The target is a RimJ/RimL family protein N-acetyltransferase from Nocardioides aurantiacus, possibly just one domain of it. The site combines nonpolar helix residues, strands with polar and acidic side chains, and loops rich in glycine and proline.

Target sequence: MADLDGVPWPPAPIRTPRLLLRRPAASDRDGVIELLCSEAATRYLGGPQSRADLSLTLPQGPTGRPGVFTIEANRQFVGTVSFDRRDASRPGHVRASGLEIEVSYAVLPDELGNGYGAEALAGALGWVAQVMPREPVVLCTQTANRASMRVAEQAGFLEVARFEEFDAEQWFGVRQPEGATA

The starting design is a 73-residue minibinder: MSEIDEIEEIIFKFLARFPNPIFRALRLWFLGDDDDDDDDDDDDDKKSRKLFKKLFKMYKEARKEKQKEKKKQ

Here is the predicted structure of the unmutated complex.
């Protein structure tokens, strides 16, 4: 799967009123494990993984893969926001070639309800609009996850499809770049 | 059996949920975009990443076959 080739990486950290979006670091490992083993954080994302399994297998440090940010509030890990290219073989595309820039985010359950997901998404979208100004961005979430759909709509994503994937109905939306022509 | 077999079983459990969106973050922690082989390469992280990459590639091929079968129905 192609990543964000041609994007300068790493960027300066992205600052929002309460958050810092920065490169992942080895010190994030415990937060990543907590996120992936949390039932609440993974409810609409396939459910939690075993903490013991993650502790055994998760590498001690992350890769330097472009497009992956840690969300930090008050110097504490609160989640991730990441960009990748959408696999052309999946349902849901806004162009024939696929490989649209896709954004995902996840926030620790103790941090839910603070609006951090929406704030992080807005900051990340501001960044991608600067570095890839002609690319649409897509987002996919379960229709059962009403909060995620509202966050996406507030961030300027418009619904373009619904389909079945992973045994659940998915909402698929696109945010067009500024000045895009019809 | 061996520690390698235990890690392999765990990775198969992770892969049973791919390409689920949250495990995209898990995949990105294991997998870089890096085809360059930087051989500081006796650490356990590198061995775990290589195994994950191999098994993930096999999983993607198997999933493509399942999609072809669903389209035939």
């Amino acid at each position: 799967m192609a990543d964000l080739d041609g994007v300068p990486w790493p960027p300066a950290p992205i600052r929002t009123p309460r958050l810092l979006l920065r490169r992942p670091a080895a010190s994030d490992r415990d937060g990543v494990i907590e996120l992936l083993c949390s039932e609440a954080a993974t409810r609409y994302l396939g459910g939690p993984q075993s903490r013991a399994d993650l502790s055994l297998t998760l590498p001690q440090g992350p890769t330097g893969r472009p497009g992956v940010f840690t969300i930090e509030a008050n110097r504490q890990f609160v989640g991730t926001v990441s960009f990748d290219r959408r696999d052309a073989s999946r349902p849901g595309h806004v162009r024939a070639s696929g490989l649209e820039i896709e954004v995902s985010y996840a926030v620790l359950p103790d941090e839910l309800g603070n609006g951090y997901g929406a704030e992080a998404l807005a900051g990340a979208l501001g960044w991608v609009a600067q570095v890839m100004p002609r690319e649409p961005v897509v987002l996919c979430t379960q229709t059962a996850n009403r909060a995620s759909m509202r966050v996406a709509e507030q961030a300027g994503f418009l619904e373009v499809a619904r389909f079945e994937e992973f045994d659940a109905e998915q909402w698929f939306g696109v945010r067009q770049p500024e000045g895009a022509t019809a | 059996m061996s520690e390698i077999d235990e890690i392999e079983e765990i990775i198969f459990k992770f892969l049973a949920r791919f390409p689920n969106p949250i495990f995209r973050a898990l995949r990105l922690w294991f997998l870089g975009d890096d085809d360059d082989d930087d051989d500081d390469d006796d650490d356990d992280d590198k061995k775990s990443r290589k195994l994950f990459k191999k098994l993930f590639k096999m999983y993607k091929e198997a999933r493509k076959e399942k999609q072809k079968e669903k389209k035939k129905q």

Every structure and outcome here comes from a model, and none has been checked by experiment. Each step makes one or two swaps in the binder and is compared with the reference, the best design so far.

What does D5->E do in the binder's first helix? Predicted binding is essentially unchanged, so the start remains the reference. With either acid, the model cannot place the binder reliably.

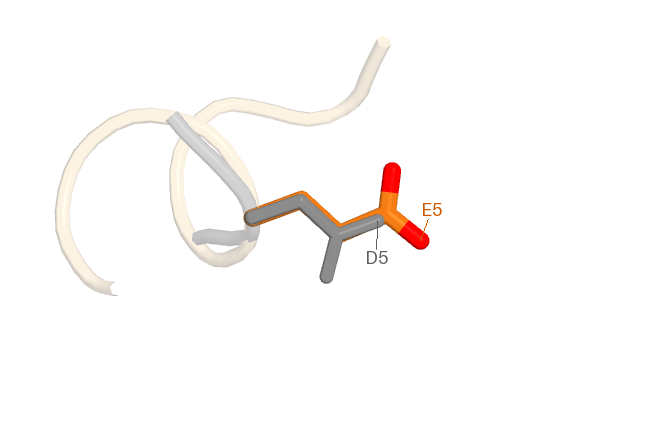
D5->E, with no target residue near enough to draw; close-ups show old side chains in gray, new ones in orange and target residues in blue. Here and below, any dashes link polar atoms that lie close in one sampled model; the text follows the consensus of the predictions, so the two can differ.

What about L28->A in the second helix with Q67->N in the third? The pair brings a predicted gain and becomes the reference. A credible pose appears, with A28 against target V68 and its backbone hydrogen-bonded to target T63, while N67 only grazes target S89. A small side chain may let the backbone approach, though neither swap is tried alone.

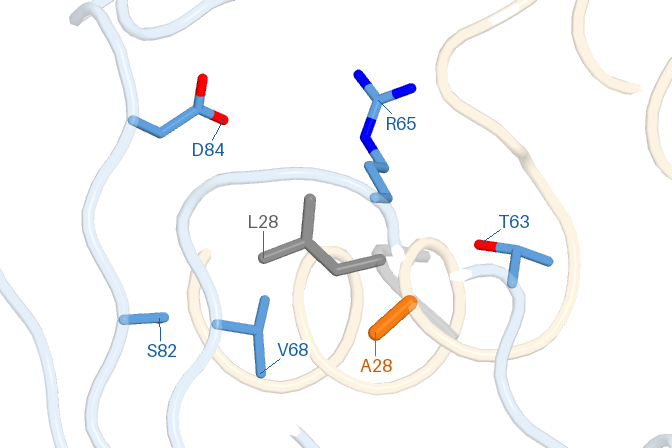
L28->A with target T63, R65, V68, S82 and D84.

How do R27->A and S48->I fare, in the second and third helices? They give a large predicted gain, and both are kept. R27 formed salt bridges with target D3 and D84 but sat near the positive target R65; alanine keeps the R65 contact without the like charge. I48 packs against target T57, where serine bonded to the backbone. Relieved repulsion and added packing could both contribute.

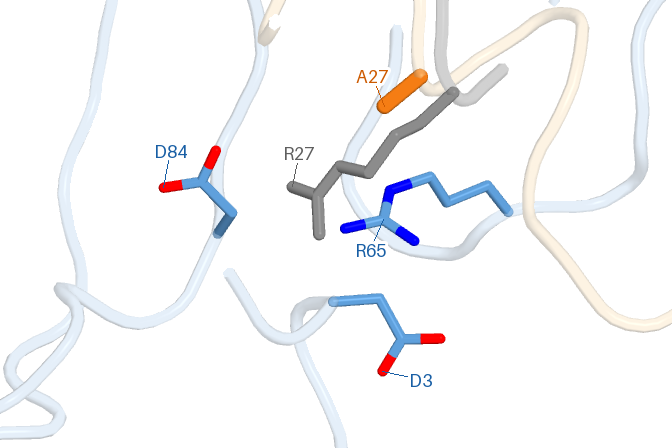
R27->A with target D3, R65 and D84.

What follows from N20->P in a loop and K64->R in the third helix? This step ranks lower. Proline keeps the contact with target F166 and adds R90, but binder R24 loses its salt bridge to target D84. Neither residue at 64 touches the target steadily, so suspicion falls on the loop.

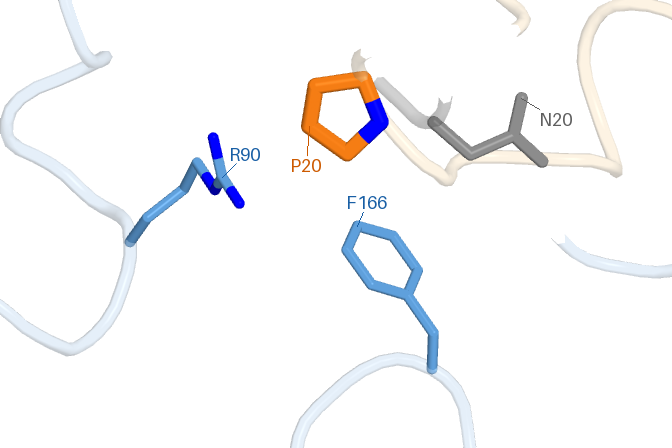
N20->P with target R90 and F166, the old binder laid onto the new pose.

And if N20->P comes with R24->I in the second helix? Predicted binding is reduced. R24 made salt bridges with target D84 and E102 and a hydrogen bond to S104. Isoleucine rests on target S82 and D84 but can supply neither kind of bond. The proline may share the blame.

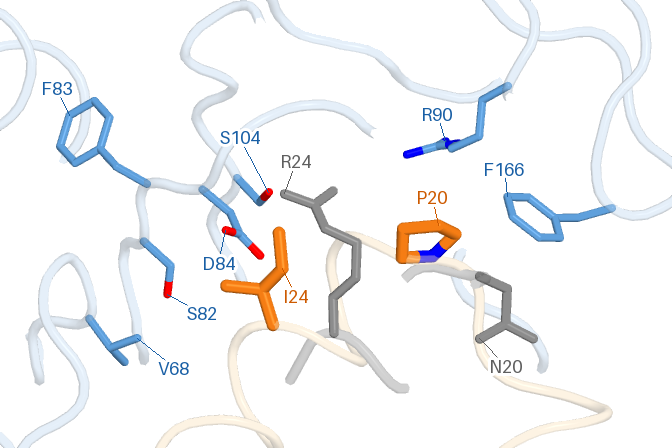
R24->I and N20->P with target S82, D84, R90, S104 and F166.

How does R24->I do beside the loop swap P19->R? The result is a predicted loss. Proline lay against target R90 and F166; arginine leaves R90, reaches L45 and G46, and bonds to the F166 backbone. These additions apparently fail to make up for the lost polar bonds of binder R24.

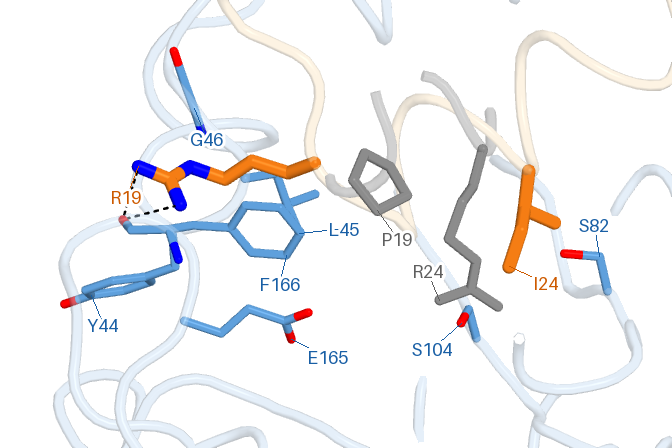
R24->I and P19->R with target L45, G46, S82, S104 and F166.

What happens with I22->L in the second helix, plus K64->R? The design ranks lower. Leucine retains target L36 and T42 and trades Q49 for L45, while binder N20 loses target F166. Position 64 still has no lasting contact. Side-chain shape at 22 may matter, but the contacts give no clear cause.

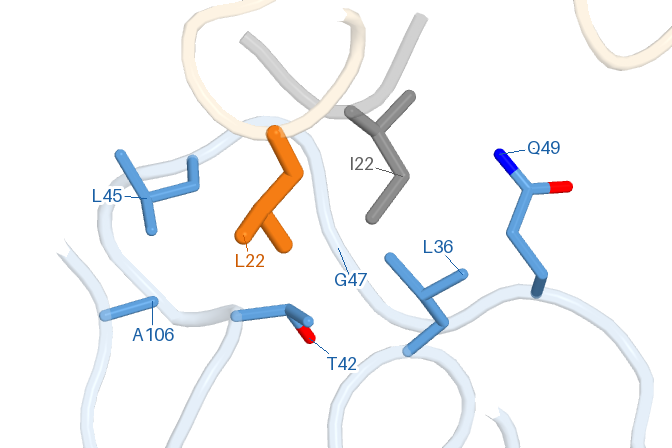
I22->L with target L36, T42, L45 and Q49.

Where do D45->S and I48->L, both in the third helix, lead? To a large predicted loss. Aspartate hydrogen-bonded to the backbone of target Q60 and G61, and serine keeps only the Q60 bond. Leucine adds target P59 to the T57 contact, but binder R17 loses its bond to target G46. A weaker hold on the target's Q60 loop is plausible, though either swap could be responsible.

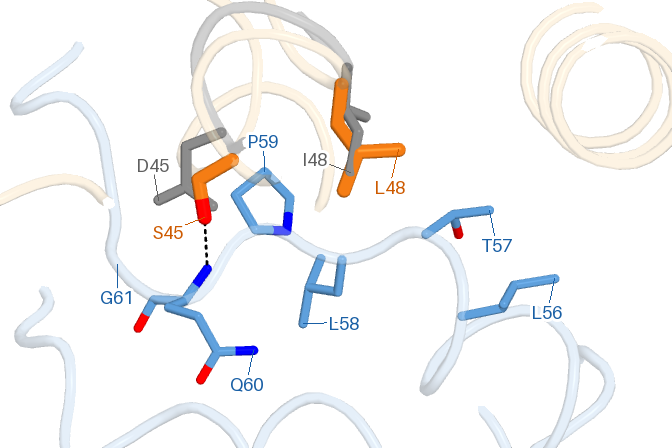
D45->S and I48->L with target T57, P59, Q60 and G61.

What does N20->P do by itself? Predicted binding is reduced. Proline touches target M1 and R90 as well as F166, while binder P19 exchanges target R90 for L45 and G46. A second consecutive proline may constrain the loop unfavorably, which could also account for the earlier steps containing this swap.

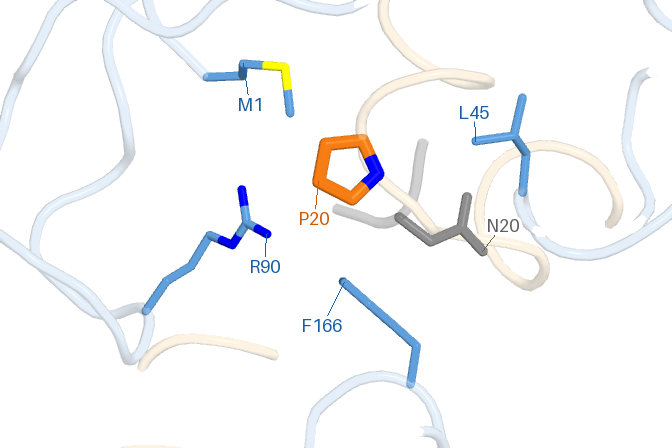
N20->P with target M1, L45, R90 and F166.

How about F14->L in the first helix with L31->D in a loop? Together they rank lower. Leucine touches target Q49 and L54, as phenylalanine did. Aspartate keeps the backbone bond to target T63 and adds a salt bridge to R65. The smaller side chain at 14 may cover its patch less well, and a new salt bridge evidently guarantees nothing.

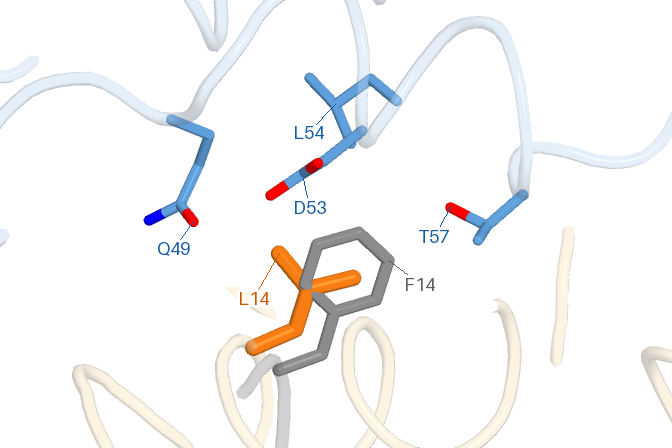
F14->L with target Q49, D53, L54 and T57.

What comes of I22->Y and A27->R in the second helix? A predicted loss. Tyrosine keeps only target Q49, giving up L36 and T42, perhaps because its ring does not fit. The restored arginine pairs with target D84 while binder R24 loses that bridge, suggesting that the two compete.

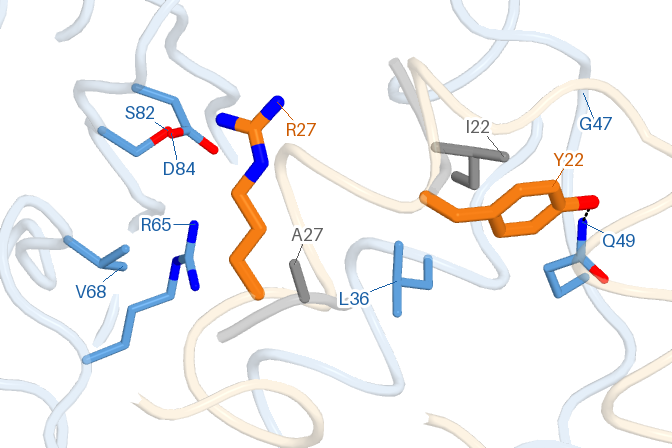
I22->Y and A27->R with target L36, Q49, R65 and D84.

What is the effect of I10->F in the first helix with L31->I? Predicted binding is sharply reduced. Phenylalanine trades target L56 for L54, binder F14 loses L54, and binder K13 loses its salt bridge to target D53. I31 keeps the bond to target T63 and adds an R65 contact. Crowding by the new ring is a possible cause, though the swaps are not separated.

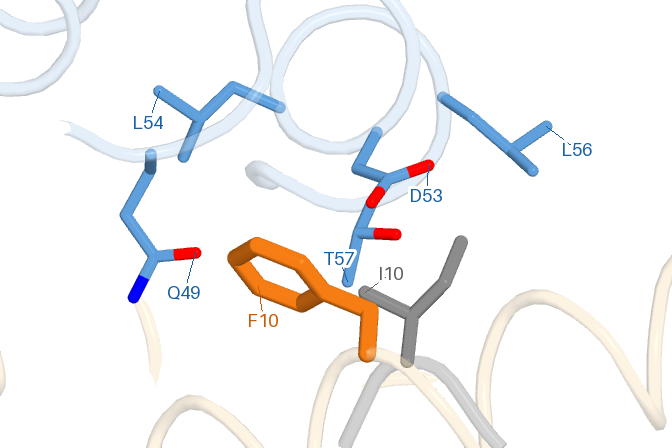
I10->F with target Q49, D53, L54, L56 and T57.

What does A25->I do in the second helix? It ranks higher and becomes the reference. Alanine hardly reached target L36, whereas isoleucine packs against both L36 and T80. It probably fills spare nonpolar space, outweighing the contacts that binder E6 and I7 lose around target L56.

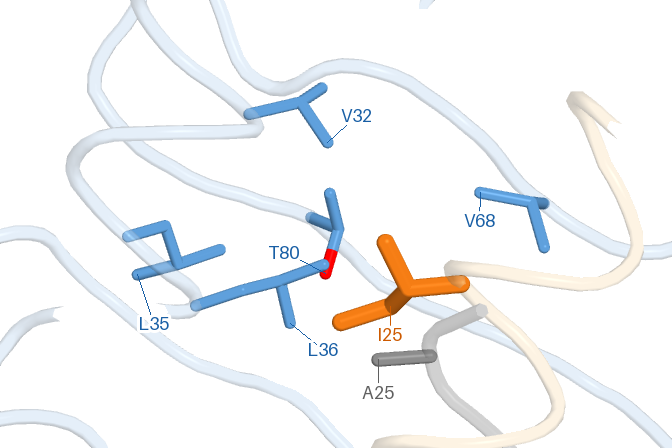
A25->I with target V32, L35, L36, V68 and T80.

And F30->N in the second helix with D33->P in the following loop? The predicted loss is large. Phenylalanine spanned target T57, L58 and P59, but the smaller, polar asparagine keeps only P59. Proline touches target G64, where aspartate brushed P66. Lost packing and a stiffer loop are both candidate causes.

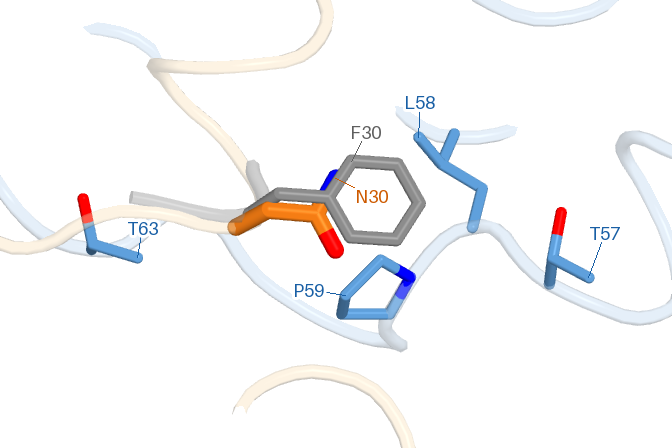
F30->N with target T57, L58, P59 and T63.

How does L26->M fare in the second helix? It ranks far lower. Methionine keeps target L36 and adds Q49, but the pose shifts: binder I10 leaves target D53 and T57, and binder K13 loses its salt bridge. The compact branching of leucine may help seat the helices.

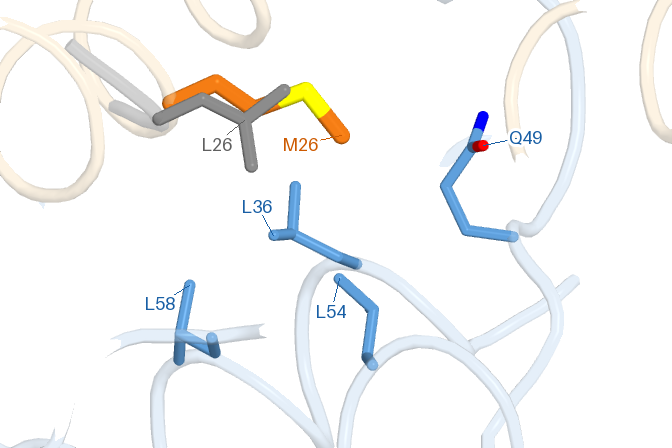
L26->M with target L36, Q49, L54 and L58.

What about F14->Q with R24->I? Predicted binding is reduced. Glutamine replaces packing on target Q49, D53 and L54 with a hydrogen bond to T57. Isoleucine merely touches target D84, without arginine's polar bonds. Each swap seems to remove chemistry suited to its patch.

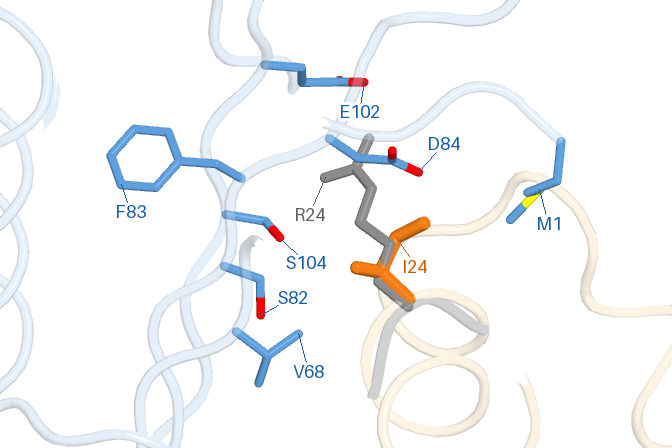
R24->I with target S82, D84, E102 and S104.

What does the loop swap D33->N do? It brings a large predicted loss, and the model no longer finds a dependable pose. Aspartate only skimmed target P66, so its contacts do not explain this. Its charge might matter to the binder's own loop.

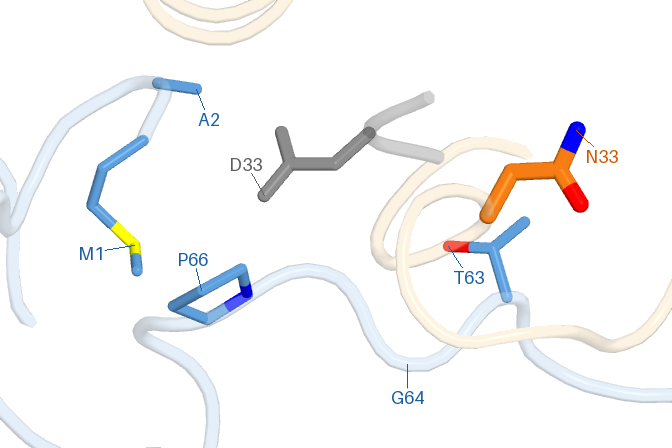
D33->N with target T63, G64 and P66, the variant laid onto the earlier design's pose.

The best design carries L28->A, Q67->N, R27->A, S48->I and A25->I. It ranks far higher than the start, and its interface is predicted with confidence.

Final sequence: MSEIDEIEEIIFKFLARFPNPIFRILAAWFLGDDDDDDDDDDDDDKKIRKLFKKLFKMYKEARKEKNKEKKKQ

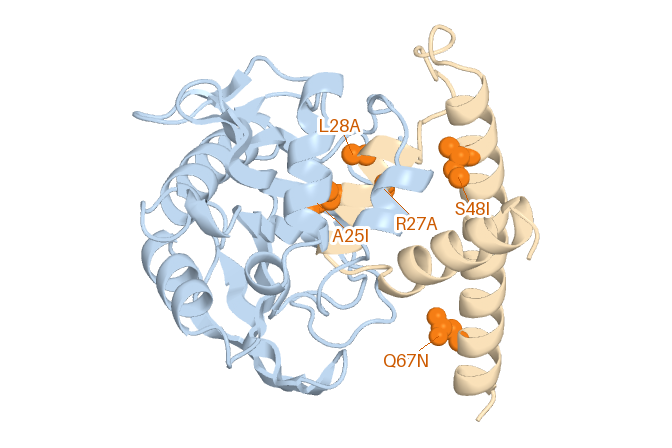
The final complex, with the target pale blue, the binder pale orange and side chains that differ from the start as orange spheres.

The predictions favor a nonpolar second helix shaped to this target. Binder I22, I25 and L26 gather around target L36, with single swaps supporting isoleucine over alanine at 25 and leucine over methionine at 26. Binder W29, never varied, lies against target V32, L58 and their surroundings. Paired swaps suggest keeping F30, I48, I10 and F14 over the target stretch from D53 to P59, and small residues at 27 and 28 near target R65 and T63.

Around this packing, the modelled interface uses binder R24 against target D84 and E102, binder K13 against target D53, and binder D45 against the target Q60 and G61 backbone. The predictions argue against proline at binder position 20 and asparagine in place of D33 and, less directly, against aromatic rings at 10 or 22, arginine at 27 and a nonpolar residue at 24.